The target is a phage head-tail adaptor from a Gammaproteobacteria bacterium.

Target sequence: MSFDALLIHICNIGALTQGVGDAYGLPAETFPASYTDQECRIMANAGKEVKVGAEVYISDWTLFLPDDITVDEQDRISNIRLRSDSTVIDAGTYEVIKVIPRSDGVDEHHKELALRKVD

Starting minibinder sequence: DEFNKYFYMLKYMMEFLLEQIEKEPEPDEEEPEQIDELIEIAMAFLEETEDPEMYPIILKILLKLLKIRDA

Computed backbone of the complex, before any changes:
Amino acid sequence: MSFDALLIHICNIGALTQGVGDAYGLPAETFPASYTDQECRIMANAGKEVKVGAEVYISDWTLFLPDDITVDEQDRISNIRLRSDSTVIDAGTYEVIKVIPRSDGVDEHHKELALRKVD
Amino acid sequence: DEFNKYFYMLKYMMEFLLEQIEKEPEPDEEEPEQIDELIEIAMAFLEETEDPEMYPIILKILLKLLKIRDA
């Protein structure tokens, strides 16, 4: 029995990258792929409230990831599929609202991401 | 180390699922498949673990999942 057996889904992770400002001085935001077909486990929320600073958001999904995946708030999660046969679970794009590293007090054992749809 | 990561993620997944079930007035159609999967995983974990602290925790989770499945 292994940790990998719990990761029954795959997704794409895009890392937020801010480019040079345009003619109007606004920085461009892009989300180049940091991981493609990343093994994960997604579970639906029942409208969970997530605090980020003073803001309160409603999270659609919680995504479970291995501890060695680099991901930050405001990154994008997309193309959620079954790992076994690539059946689409959700073709949409989600924003990472919060990254919760879980540890046993010694080592981080996984990450939990609160996701919100960004359509 | 690998067993530890498996155990803690499984624990958090099961607690998350149970919390979501308690919030919903009616289970949706996808919950029975997830419940069956988690029952299989919990049973496999009971067979592999030798940690006496973990046995009652996993058994409590398993018994709750069985009650939900049989409801």
């Amino acid at each position: 029995m292994s940790f990998d057996a719990l990761l029954i889904h795959i997704c794409n992770i895009g890392a937020l990258t801010q480019g040079v400002g345009d003619a109007y001085g606004l920085p461009a935001e892009t989300f180049p792929a940091s991981y493609t077909d990343q093994e994960c486990r997604i579970m639906a929320n029942a409208g969970k409230e997530v605090k980020v600073g003073a803001e309160v958001y409603i999270s659609d999904w919680t995504l479970f990831l291995p501890d060695d995946i680099t991901v930050d708030e405001q990154d994008r999660i997309s193309n959620i599929r079954l790992r076994s046969d690539s059946t689409v679970i959700d073709a949409g794009t989600y924003e990472v609202i919060k990254v919760i590293p879980r540890s046993d007090g010694v080592d981080e054992h996984h990450k939990e991401l609160a996701l919100r749809k960004v359509d | 180390d690998e067993f530890n990561k498996y155990f803690y993620m499984l624990k958090y997944m099961m607690e998350f699922l149970l919390e979501q079930i308690e919030k919903e007035p009616e289970p949706d159609e996808e919950e029975p498949e997830q419940i069956d999967e988690l029952i299989e995983i919990a049973m496999a974990f009971l067979e592999e673990t030798e940690d006496p602290e973990m046995y009652p925790i996993i058994l409590k989770i398993l018994l709750k999942l069985l009650k939900i499945r049989d409801a």

All structures and outcomes described here were computed, and none rests on a binding measurement.

The first variant carried Phe16His, in binder helix 1, and was predicted to be helpful. The starting design had no reliable docked position, whereas His16 now lay against target Met43 and Thr62 and hydrogen-bonded to the backbone of Ala44. Histidine keeps a flat ring but adds polar nitrogens, which probably suited exposed backbone beside a hydrophobic patch. This variant became the parent.

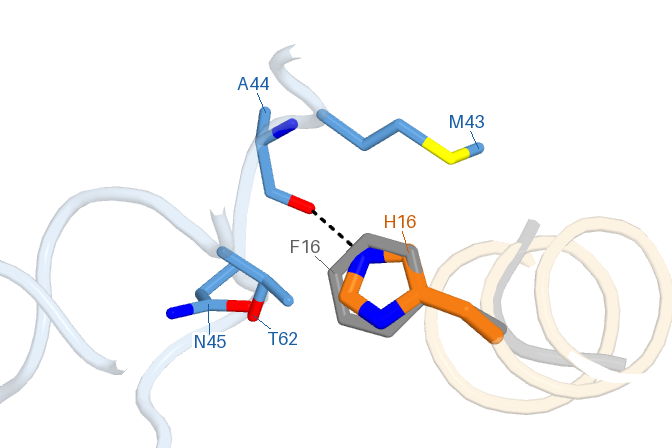
Phe16His near target Met43, Ala44, Asn45 and Thr62, with the old side chain gray, the new one orange and target residues blue. Throughout, dashed lines are the polar contacts of just the one model drawn; the text follows the consensus of the predictions, so the two can differ.

Gln20Asn in helix 1, together with Glu37Asp in helix 2, came out far ahead in the prediction. Gln20 had only rested on target Ala44 and Ala46, but the shorter Asn20 hydrogen-bonded to both backbones. Asp37 preserved the salt bridge to target Arg41. Elsewhere, binder Gln34 gained a bond to the target's Ile42 backbone. The new hydrogen bonds were a plausible source of the gain, though neither substitution was tested alone. Both were kept.

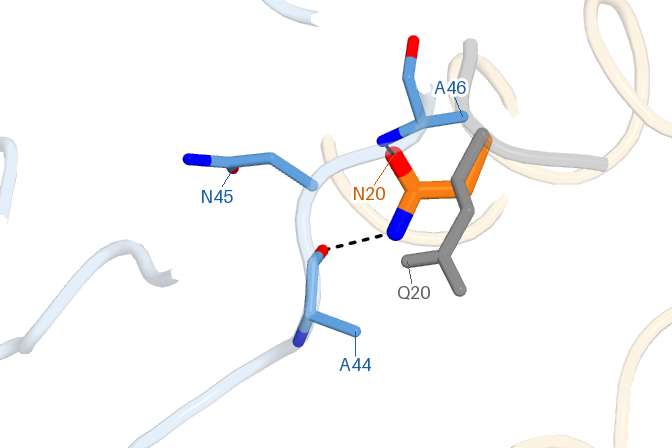
Gln20Asn beside target Ala44, Asn45 and Ala46.

Combining Leu10Trp, His16Thr and Leu38Gln was predicted to be harmful. In the parent, His16 reached target Met43, Thr62 and Phe64 and hydrogen-bonded to Ala44 and Asn45; threonine kept only Met43. Gln38 scarcely met target Arg41, on which leucine had packed, and Trp10 stayed on target Leu6. Position 16 looked the likeliest culprit, and the parent was retained.

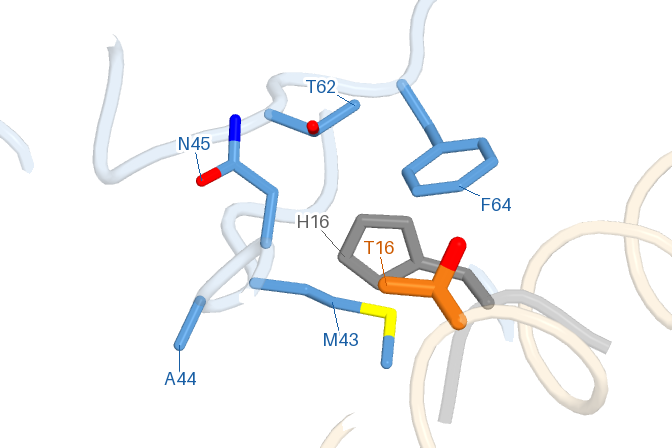
His16Thr with target Met43, Ala44, Asn45, Thr62 and Phe64.

Tyr6Thr alone, in helix 1, came out far behind in the prediction and was dropped. Like tyrosine, threonine touched target Ser2, Phe3 and Leu6, and it added a hydrogen bond to the Phe3 backbone. Binder Ile41 moved from target Ala5 to Met1. These contacts did not account for so large a setback.

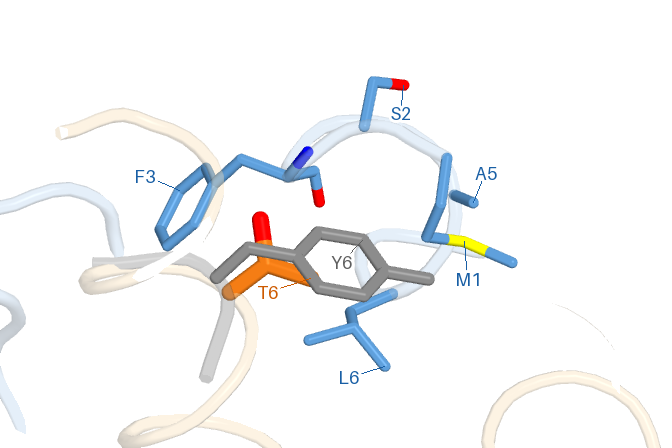
Tyr6Thr against the target's Met1, Ser2, Phe3, Ala5 and Leu6.

Met9Leu with Ile41Lys was predicted to be harmless but no advance, so the parent stood. Leu9, in helix 1, traded target Leu7 for Phe64 while holding Phe3, Leu6 and His110. Lys41, in helix 2, lay on target Ala5 and Leu6 as isoleucine had, presumably through the hydrocarbon part of its side chain.

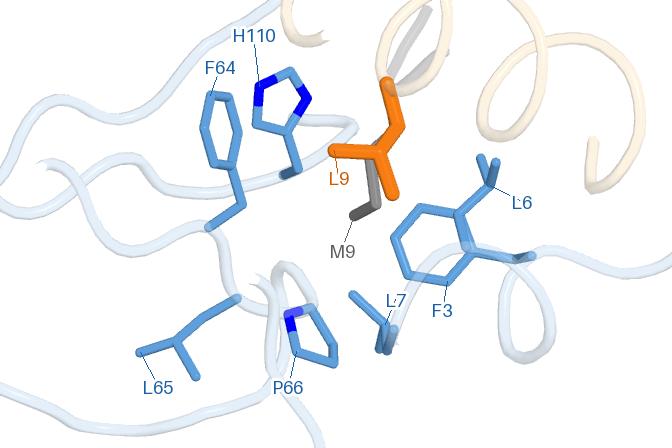
Met9Leu among target Phe3, Leu6, Leu7, Phe64 and His110.

The variant bearing Met9Thr, Met13Phe and Glu24Asn fell far behind in the prediction and was discarded. It could no longer be placed reliably on the target. Met9 had occupied the patch around target Phe3 and Leu6, Met13 had covered Leu6, Arg41, Met43 and Phe64, and loop residue Glu24 had touched Ala46. A small polar residue at 9 or a rigid ring at 13 could have spoiled the hydrophobic fit, but the effects could not be separated.

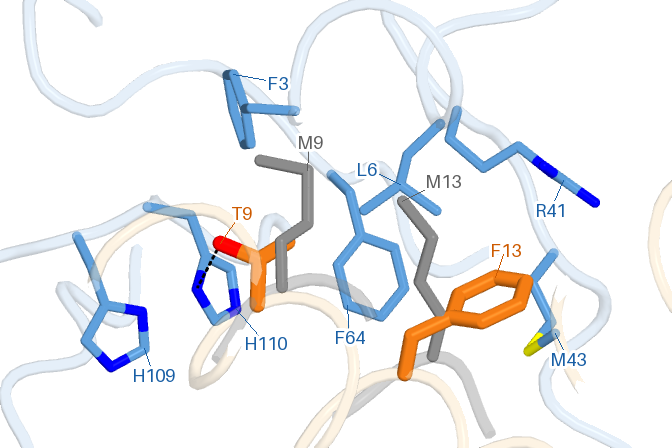
Met9Thr and Met13Phe with target Phe3, Leu6, Arg41, Met43, Phe64 and His110.

Met9Leu, this time with Pro32Arg and Ile35Leu, was predicted to be helpful, and all three entered the parent. Leu9 gained target Phe64, kept Leu6 and His110, and gave up Phe3 and Leu7. Positions 32 and 35, in helix 2, had no persistent contact with the target before or after. They may have acted through the binder's own fold, so leucine at 9 could not be given the credit.

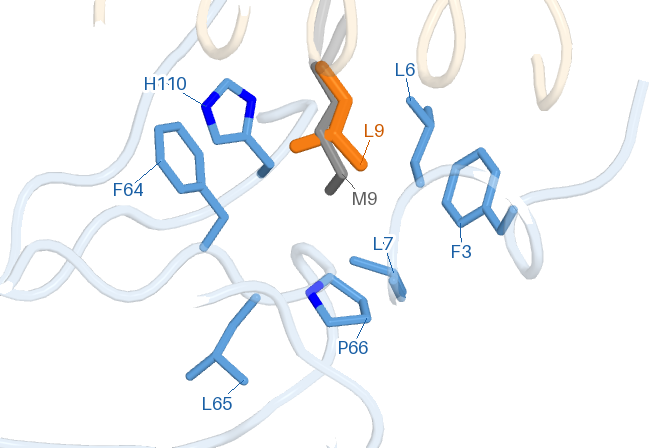
Met9Leu near target Phe3, Leu6, Leu7, Phe64 and His110.

Tyr6Thr, Met13Leu and Leu59Lys together came out level in the prediction and were not adopted. Thr6 again bonded to the target's Phe3 backbone, while losing the contacts tyrosine had with Met1 and Leu6. Leu13 met the same target residues as methionine, and position 59, in helix 3, stayed clear of the interface. The earlier cost of Thr6 thus seemed to depend on the surrounding sequence.

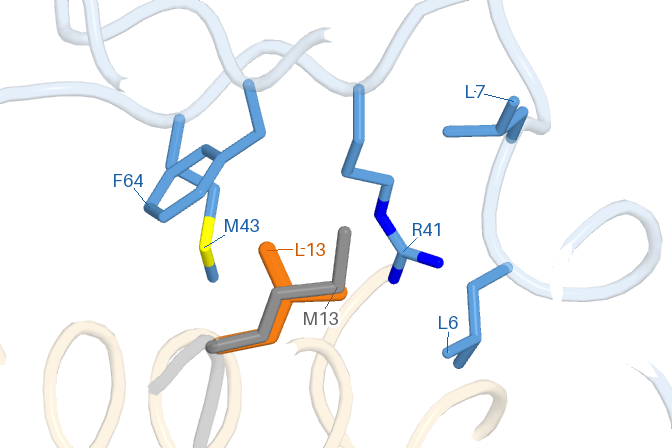
Met13Leu facing target Leu6, Arg41, Met43 and Phe64.

With Ile41Lys as their partner instead, Tyr6Thr and Met13Leu came out ahead in the prediction. Thr6 made its bond to target Phe3, and Leu13 preserved methionine's packing. Lys41 kept target Ala5 and Leu6, added Met1 and hydrogen-bonded to the Ala5 backbone, despite lying near the like-charged Arg41. Binder Ala44 and Glu48 also engaged target Met1. Comparison with the preceding variant pointed to Lys41, though it had brought no gain alongside Met9Leu, so it may have needed these neighbors. All three were carried forward.

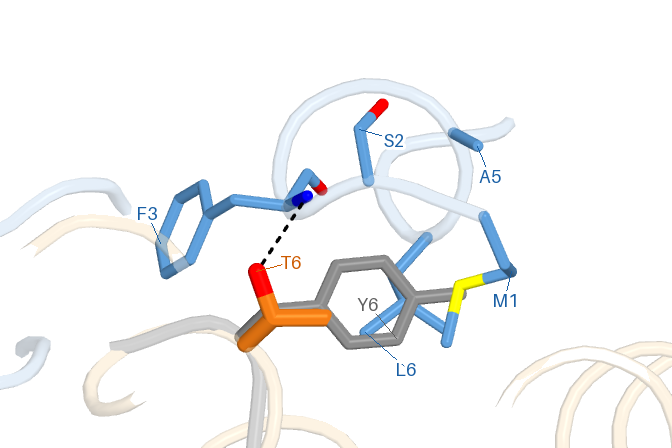
Tyr6Thr beside target Met1, Ser2, Phe3, Ala5 and Leu6.

Tyr8Ser with the reversion Leu13Met was predicted to be neutral, leaving the parent unchanged. Tyr8, in helix 1, had leaned on target Asp104 and His109; serine lost the former but hydrogen-bonded to the latter. Met13 reproduced leucine's contacts, suggesting that either aliphatic side chain suited that site.

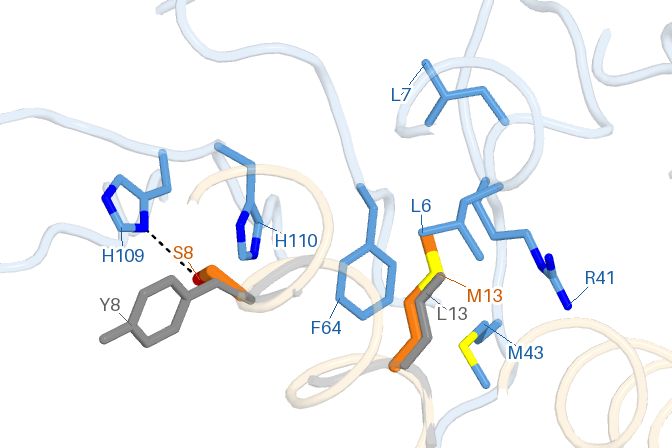
Leu13Met and Tyr8Ser with target Leu6, Arg41, Met43, Phe64 and His109.

In helix 2, Leu38Met and Phe45Tyr came out even with the parent in the prediction and were set aside. Met38 merely grazed target Arg41 and Met43, where leucine had packed on Arg41. Tyr45 lay on target Met1 just as phenylalanine had, with no evident use for its hydroxyl.

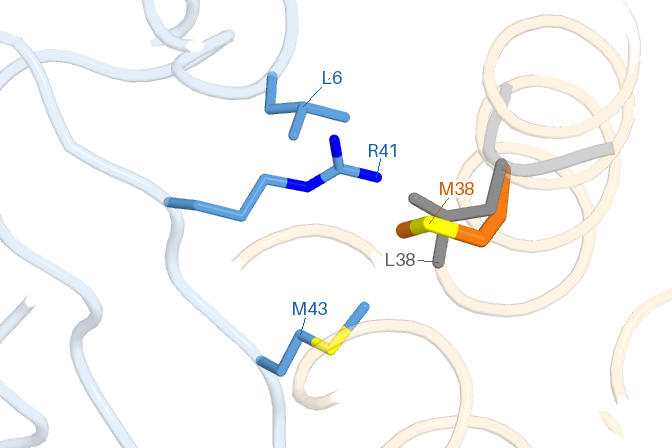
Leu38Met near target Leu6, Arg41 and Met43.

His16Ile, Gln34Glu and Glu48Tyr were together predicted to be very harmful, and none was kept. Ile16 still touched target Met43 and Phe64 but lost Thr62 and could not make histidine's hydrogen bonds. Glu34 formed a salt bridge with target Arg41 but lacked glutamine's bond to the Ile42 backbone, for which a charged carboxylate offers no donor. Tyr48 lost hold of target Met1. The common thread, and a likely cause, was the loss of hydrogen bonds to target backbone.

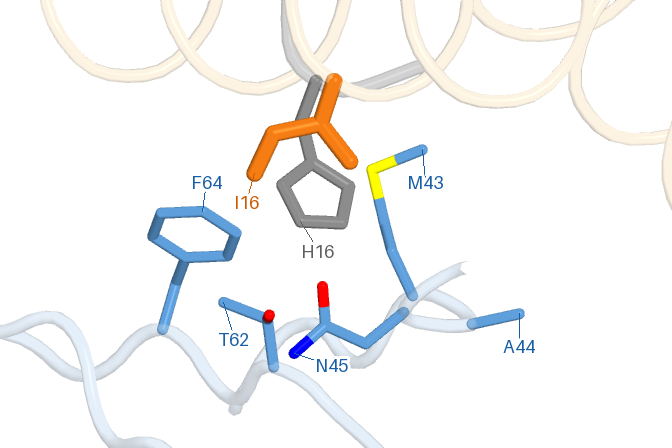
His16Ile with target Met43, Ala44, Asn45, Thr62 and Phe64.

Reverting position 9 by Leu9Met was predicted to be harmless, with no benefit, and leucine stayed. Both side chains packed on target Phe3, Leu6, Phe64 and His110, so this patch apparently accepted either medium-sized hydrophobic residue.

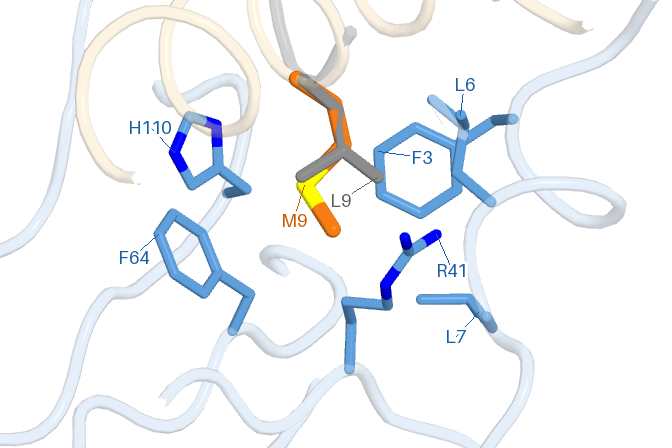
Leu9Met among target Phe3, Leu6, Phe64 and His110.

The single substitution Gln34Trp came out far behind in the prediction and was rejected. Glutamine had hydrogen-bonded to target Arg41 and the Ile42 backbone and packed on Met43. Tryptophan gave all of that up and rested on target His9 instead. The bulky ring was probably a poor match for a site offering polar partners.

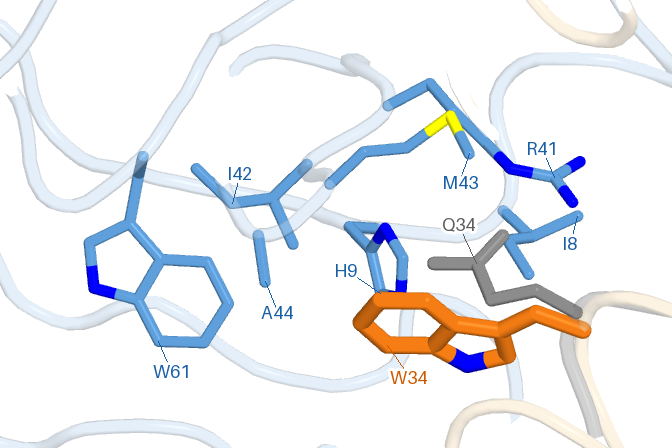
Gln34Trp with target His9, Arg41, Ile42 and Met43.

Asn4Lys, Glu24Lys and Gln34Asn in combination were predicted to be helpful and gave the new parent. Asn4, in helix 1, had hardly reached target Asp104, whereas Lys4 formed a salt bridge with it. Position 24 still only brushed target Ala46. Asn34 kept the hydrogen bond to target Arg41 but let go of Ile42 and Met43, so those contacts appeared dispensable here. Binder Lys23 and Glu30 meanwhile gained bonds to the backbones of target Ala46 and Ala44, respectively. These bonds and the salt bridge may all have contributed.

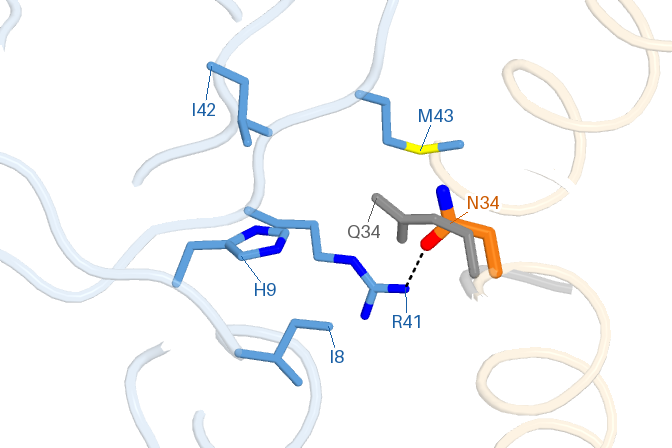
Gln34Asn near target Arg41, Ile42 and Met43.

Ala44Ile, in binder helix 2, made no real difference in the prediction and was not taken up. Both residues touched only target Met1, so the extra bulk found no new partner.

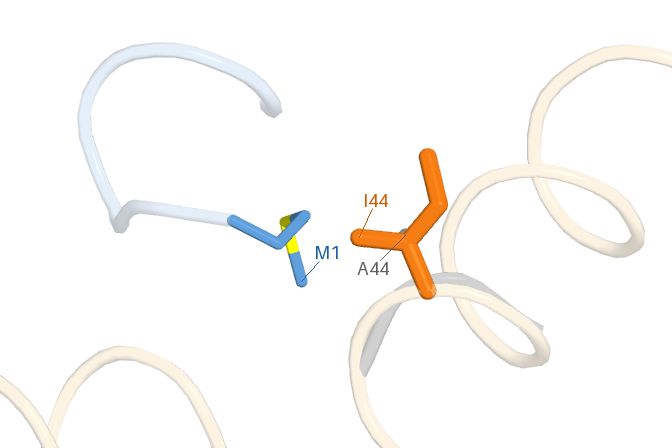
Ala44Ile beside target Met1.

The best design overall was the one that introduced Asn4Lys, Glu24Lys and Gln34Asn. It came out far ahead of the start in the prediction, with a confidently modelled interface.

Final sequence: DEFKKTFYLLKYLMEHLLENIEKKPEPDEEERENLDDLIEKAMAFLEETEDPEMYPIILKILLKLLKIRDA

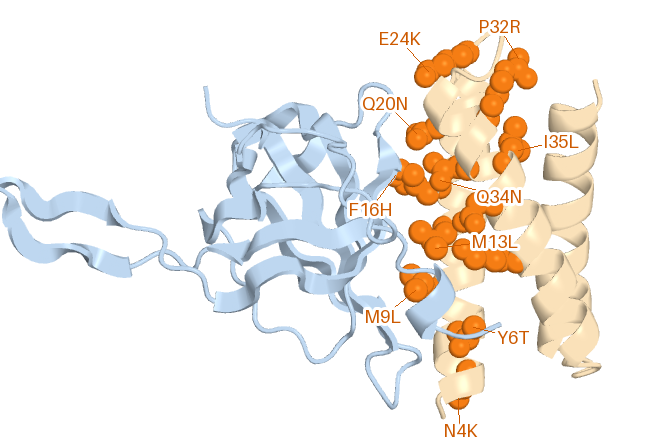
The final complex, with the target pale blue, the binder pale orange and side chains that differ from the start as orange spheres.

The predictions favored a binder whose first helix covered the target's hydrophobic surface of Phe3, Leu6, Met43 and Phe64, with leucine or methionine at binder positions 9 and 13. Beside that patch they favored side chains able to hydrogen-bond to the target backbone from Ala44 to Ala46, above all His16 and Asn20, supported by Lys23 and Glu30. Target Arg41 was best met by an amide at binder position 34 and an acid at 37, and target Asp104 by lysine at 4. The target's N-terminal residues were held by binder Thr6, Lys41 and Glu48, although threonine was favorable only in combination. Binder positions 8, 38, 44 and 45 tolerated the changes in the variants that came out level. The predictions argued against tryptophan at 34 and Tyr6Thr on its own and, less certainly because other substitutions came with them, against replacing His16 or putting threonine at 9 or phenylalanine at 13.